# Side-chain swaps in a minibinder against ribosomal RNA large subunit methyltransferase H

The target is ribosomal RNA large subunit methyltransferase H, a bacterial enzyme that methylates 23S rRNA. The site combines helical surfaces, bearing aromatic, aliphatic and charged side chains, with a loop rich in proline and glycine.

Target sequence: MKPLRLIAVGQVRTPYFREACAHYLTAVRRYLPAEEILARDGKSADPARRKAEEAKAVLAALAPRDFVVVLDEHGPSLPSTELAALLKKRIEDPGRAPAFVIGGPFGLDKAVLDRADRLLALGPGTLPHELARVVLYEQLYRAASINAGAPYHH

Starting binder, 87 residues: GFSFDEVVRELIRELVKYLAAAAARAAAGGSSSSFYLLLDESDASLTLRSAPSPPSSVSSVRGQGATEEDIDEMVRRYMEARRKADQ

In silico complex, binder last:
Amino acid sequence: MKPLRLIAVGQVRTPYFREACAHYLTAVRRYLPAEEILARDGKSADPARRKAEEAKAVLAALAPRDFVVVLDEHGPSLPSTELAALLKKRIEDPGRAPAFVIGGPFGLDKAVLDRADRLLALGPGTLPHELARVVLYEQLYRAASINAGAPYHH
Amino acid sequence: GFSFDEVVRELIRELVKYLAAAAARAAAGGSSSSFYLLLDESDASLTLRSAPSPPSSVSSVRGQGATEEDIDEMVRRYMEARRKADQ
């Protein structure tokens, strides 16, 4: 089984959010193999150039056959059960490994959005980028738990 | 480091703070929508929703006006639901 890949731009700076991402990634790993790939922050002061630099790093981390889910506020929001079904289908697909992509403070360049097989929104409006990363990891943990079929009682 | 309980509390606090800000922005644009953090205790799912009122079958915290007690109760319920889901 190929690992779930989480491609994120830059490190989380806020200590509580960094610990939250670590806790939820560890929790996901109890159910399925997962790896986090940190794409390097862009260095340009110009937002457009910074996003283009970050896009190169994100795209370089992706394989041509990856099933790419990009976090974007304009994508659909999915209930936990639908996200779980999406994750299960893609983990079980021998041909296309799932990769979730989340941008930095300036968002993602069009090149990354154009690569996406699917767009996903995490809620109403635009979450601050570090909070969005925590929410994504929590949602993936929730999805993996659902797929494991952990009943409350038999 | 921080315990998972501490991390969850800060996550929930920041989500509630985000929802309060979203409600303020919506009000400035003429909308009267309320914004909720919803917990479905049956599967430990957290959801952000804009709605006139919360569903009565789930635990909720409204973004605007939430107290620390509201946050602490949501944390307690989330941790209990998560424990059951992970059994």

The binder's first helix lies against target Y16 to Y24, L131 and V134, and reaches the target loop from P124 to P128. Its strands also meet that loop, while its second helix faces target Y24, R30, E138 and Y141.

All structures and binding effects described here are computational predictions, with no experimental measurements behind them. Each mutant is compared with the parent, the best design up to that point.

## 1. D86N

D86N underperforms the parent in silico. Binder D86, in the second helix, forms a salt bridge with target R30 and a hydrogen bond to Y141. Asparagine has a similar shape but no charge, so losing the salt bridge is a plausible cause, although the mutant gives no reliable pose to inspect. The aspartate stays.

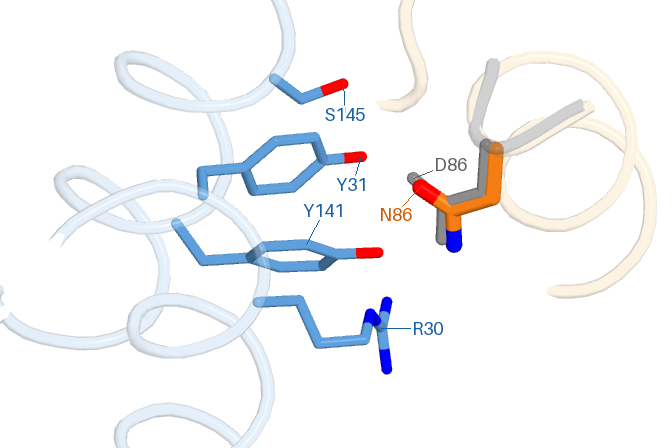
D86N laid onto the parent's pose near target R30, Y31, Y141 and S145, with the old side chain gray, the new one orange and target residues blue. In every panel, a dashed line is a polar contact in that particular model; a bond that most other predictions lack is treated as absent in the text.

## 2. L15F

With L15F, computed binding goes down sharply. Binder L15, in the first helix, rests against target L131. The mutant cannot be placed with confidence, but a rigid ring may fit this spot less well than a branched aliphatic chain. Leucine is retained.

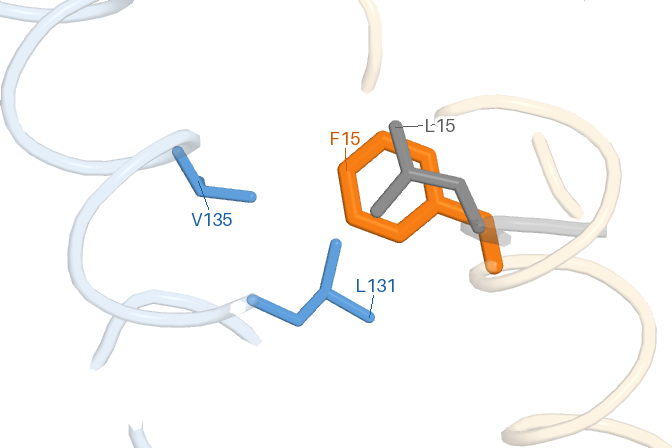
L15F beside target L131 and V135.

## 3. L48R and Y78L

Together, L48R and Y78L are predicted to diminish binding greatly. In the parent, L48 of the second strand contacts target P124, and Y78 of the second helix hydrogen-bonds to target Y24 and E138. One swap brings charge to a nonpolar contact and the other removes a hydroxyl. Either could be responsible, and the mutant's pose is uncertain. Neither is kept.

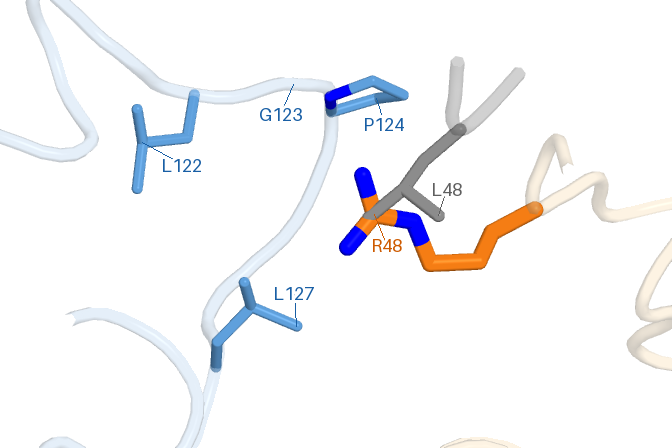
L48R with target L122, G123, P124 and L127.

## 4. K84Y

K84Y leaves predicted affinity essentially unchanged. Neither lysine nor tyrosine at this second-helix position holds a steady contact with the target, which probably explains the indifference. Binder L48 gains a contact with target L127, without evident benefit. The parent stands.

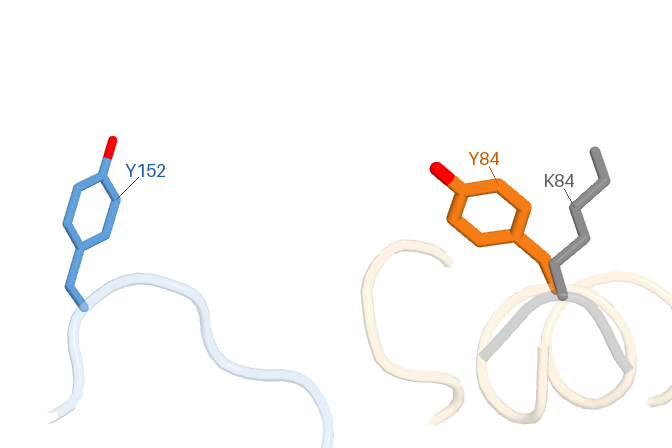
K84Y near target Y152.

## 5. F2Y and Y18F

The mutant carrying F2Y and Y18F outperforms the parent in silico. In the binder's N-terminal loop, Y2 keeps the contacts F2 made with target Y16 and E19 and the backbone hydrogen bond to H23, but loses P15. In the first helix, F18 gives up the tyrosine's hydrogen bond to the backbone of target P124, still lies against T126, L127 and P128, and adds G125. Binder L48 also picks up target L127.

The ring at position 18 therefore seems able to cover the loop without a hydroxyl, though the gain cannot be assigned to either swap alone. Both pass into the new parent.

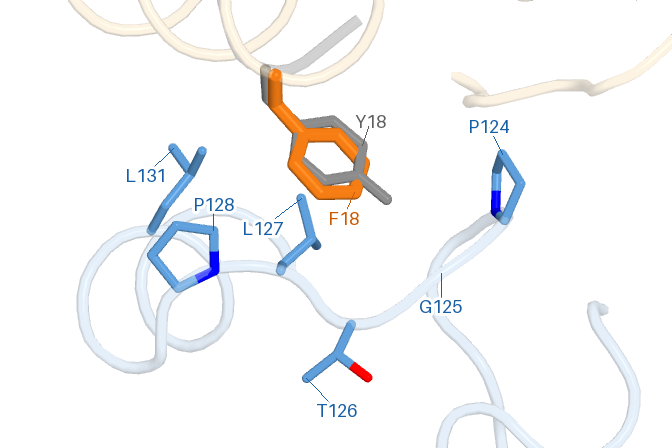
Y18F against target residues P124 to P128 and L131.

## 6. R82K

Predicted affinity decreases steeply with R82K. In this parent, R82 of the second helix both hydrogen-bonds to target Y141 and lies against it; lysine keeps only the hydrogen bond. Elsewhere, binder V7 loses target H23, binder L11 loses target Y24, and binder Y78 loses its bond to target E138. Since charge is conserved, arginine's reach and flat guanidinium group may be what helps seat the binder. R82 remains.

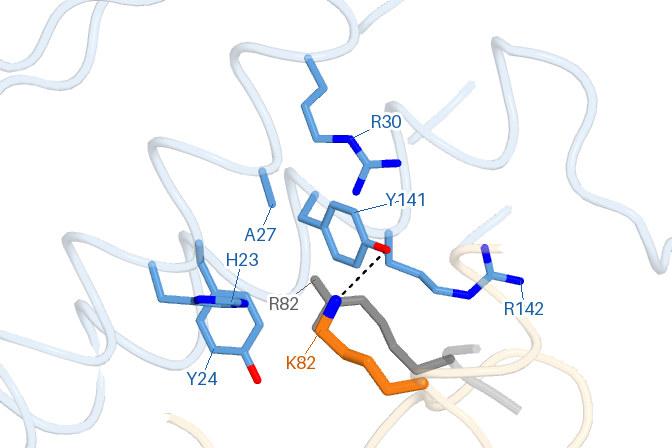
R82K among target H23, Y24, A27, R30, Y141 and R142.

## 7. S42E

S42E is predicted to diminish binding. Binder S42, in a loop, only grazes target Y152 and H153, and glutamate grazes just H153. Binder L48 also loses target G123, and binder Y78 loses its hydrogen bond to target E138. The faint local contacts explain little, so the cost may come from a shift in the wider interface. The swap is dropped.

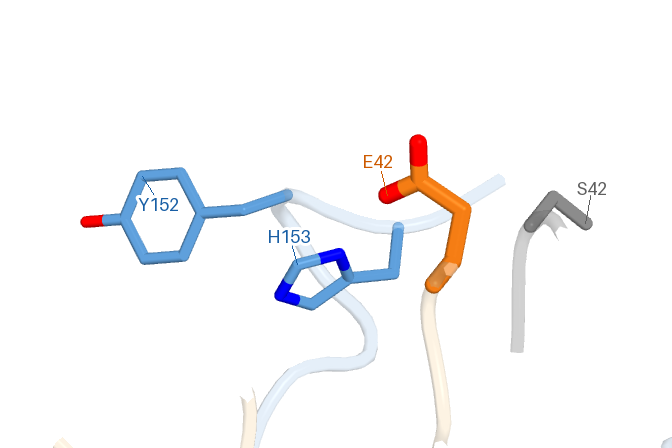
S42E near target Y152 and H153.

## 8. S45A

Computed binding goes down with S45A. The serine, in the binder's second strand, brushes target S80 and R142, whereas alanine sits more firmly against R142. The contacts do not account for the decline, though a hydroxyl may suit these polar surroundings better. Serine is kept.

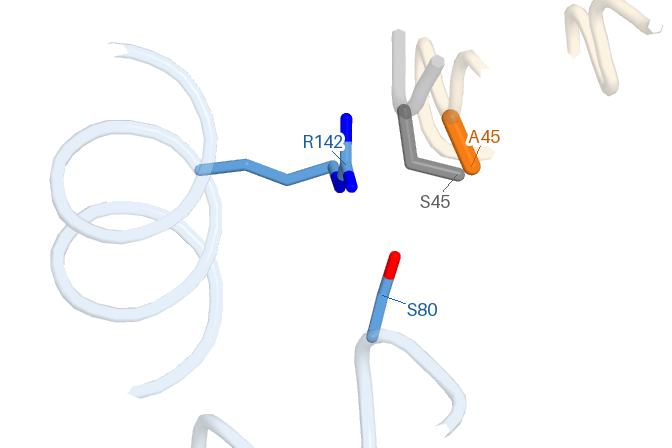
S45A with target S80 and R142.

## 9. F18V and A44Y

Combining F18V with A44Y yields a mutant that underperforms by a wide margin in silico. Binder V18 still reaches target G125 and L127 but no longer T126 or P128. In the second strand, A44 only skims target E138 and R142, while Y44 hydrogen-bonds to Y141. Binder F4 and L11 both lose target Y24, and binder V7 loses target H23. Reduced loop coverage or displacement by the bulky tyrosine could each outweigh the new bond. Both swaps are discarded.

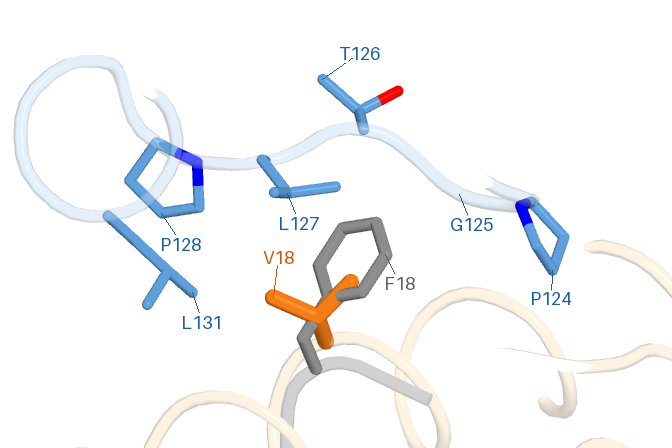
F18V against target residues P124 to P128 and L131.

## 10. L11F

L11F is predicted to boost binding. Binder L11, in the first helix, contacts target Y24 and V134. Phenylalanine keeps both and extends to L131, V135 and E138. The larger ring probably fills this mostly hydrophobic stretch more completely, in contrast to the same swap at nearby position 15. This mutant becomes the parent.

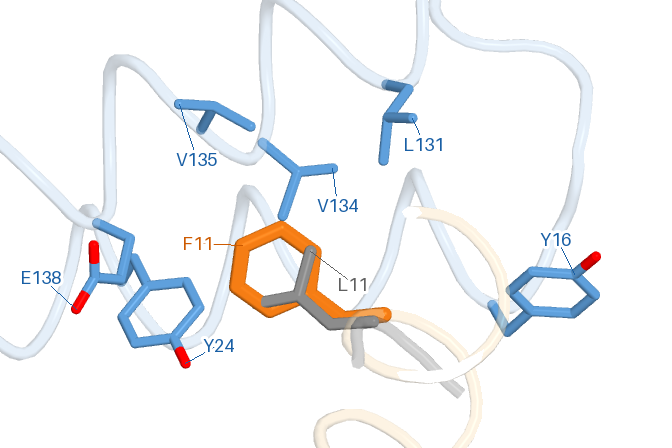
L11F among target Y16, Y24, L131, V134, V135 and E138.

## 11. S42E

On the parent containing F11, S42E leaves computed binding about level. Binder S42 makes only glancing contact with target Y152, and glutamate has no steady partner. Binder E14 gains a contact with target Y16, and binder R82 a hydrogen bond to target S145, with no net advantage. Given the earlier decline, this peripheral swap's effect appears to depend on its background. Serine stays.

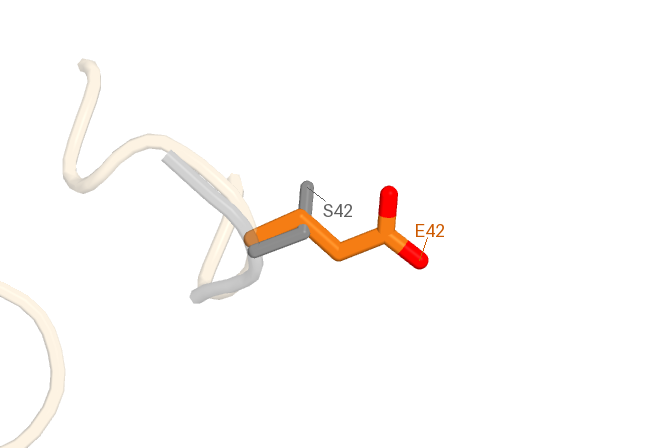
S42E, with no target residue close enough to be drawn.

## 12. L48F

L48F makes predicted affinity decrease markedly. In this parent, binder L48 lightly touches target L122, G123, P124 and L127. Phenylalanine presses against G123 and P124 but loses the other two. A ring may be too bulky for the space beside the loop, so that closer contact means a poorer fit. Leucine is retained.

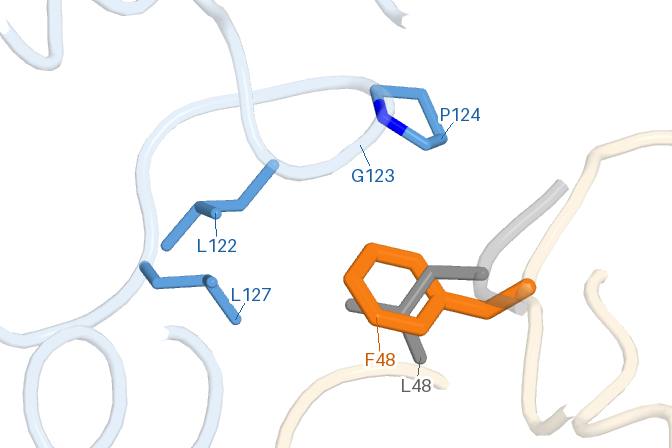
L48F with target L122, G123, P124 and L127.

## 13. V7Y and Y78N

Computed binding goes far down when V7Y accompanies Y78N. In the parent, V7 of the first helix sits against target E19 and A20, and binder Y78 hydrogen-bonds to target Y24 and E138. No dependable pose emerges for the mutant. Tyrosine may crowd position 7, and asparagine may be too short to bond from position 78, but the effects cannot be separated. Neither swap is carried forward.

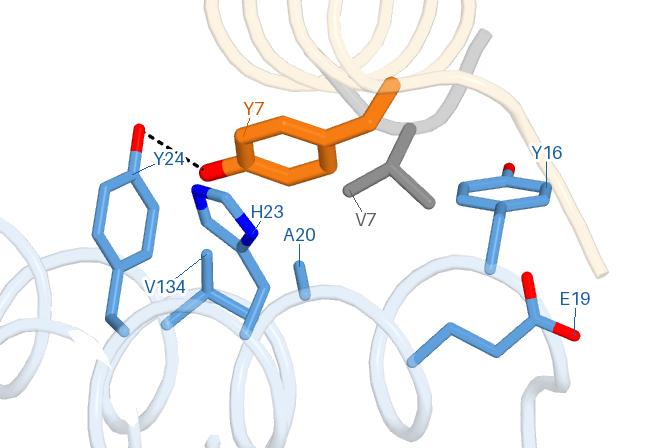
V7Y among target Y16, E19, A20, H23, Y24 and V134.

## 14. E10M and F18L

Paired, E10M and F18L underperform heavily in silico. Binder E10, in the first helix, lies against target Y16, and binder F18 covers target T126, L127 and P128. The mutant's placement is unreliable. As in mutant 9, losing the ring at position 18 coincides with a large decline, but removing the charge at position 10 may also contribute. The parent is unchanged.

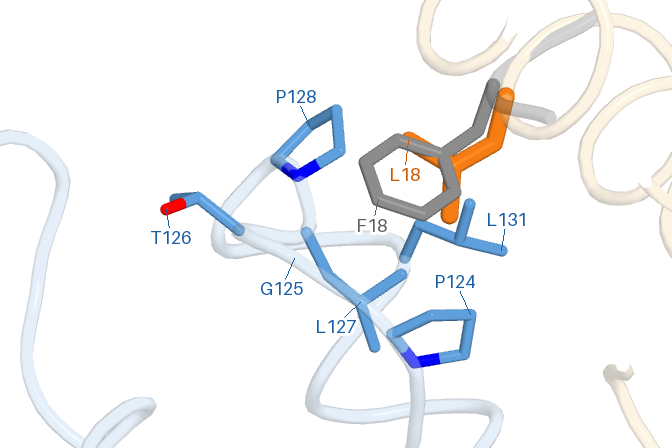
F18L against target residues P124 to P128 and L131.

## 15. V7A

With V7A, predicted affinity increases substantially. Binder A7 keeps the valine's contacts with target E19 and A20 and adds Y16, while binder R82 gains target Y24. A smaller side chain reaching more of the target suggests that the two helices settle closer together. Alanine also favors helical structure more than valine does. The swap is kept.

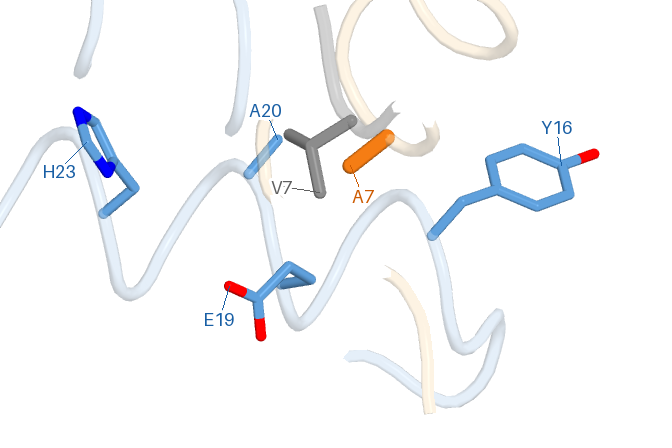
V7A beside target Y16, E19, A20 and H23.

## The resulting design

Mutant 15 is the best overall, carrying F2Y, V7A, L11F and Y18F. It far outperforms the starting binder in silico, and its interface is predicted with confidence.

Final sequence: GYSFDEAVREFIRELVKFLAAAAARAAAGGSSSSFYLLLDESDASLTLRSAPSPPSSVSSVRGQGATEEDIDEMVRRYMEARRKADQ

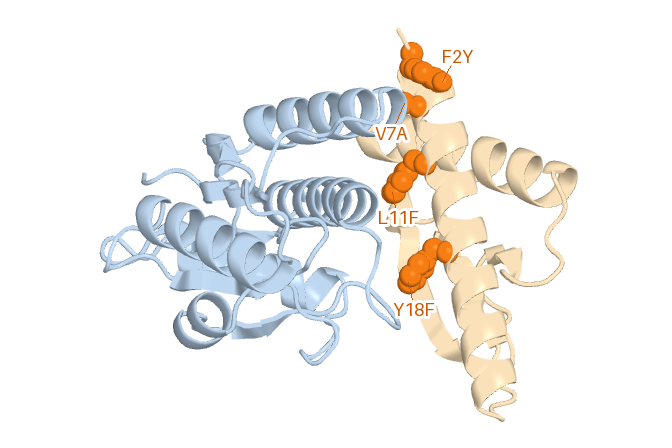
The whole final complex, with the target pale blue, the binder pale orange and side chains that differ from the start shown as orange spheres.

## What the target wants from a binder

The predictions favor a first helix with side chains sized to their places: alanine at binder position 7 against target Y16, E19 and A20, phenylalanine at 11 over L131, V134 and V135, and leucine at 15 beside L131. Binder Y2, F4, E10 and E14 add contacts along target P15 to Y24, although their individual contributions are not isolated. At the target loop, the favored arrangement is an aromatic ring at binder position 18 and leucine at 48, with binder F35 against target P124.

On the polar side, the predictions favor keeping binder R82, finally against target H23 and Y24, and binder D86, bonded to target Y141. Binder Y78 hydrogen-bonds to target Y24, and binder D43 forms a salt bridge with target R142.

They disfavor phenylalanine at binder positions 15 and 48, lysine at 82, asparagine at 86 and alanine at 45. Replacing Y78 or removing the ring at 18 also looks risky, though the evidence comes only from double mutants. The peripheral swaps at binder positions 42 and 84 offer no predicted gain.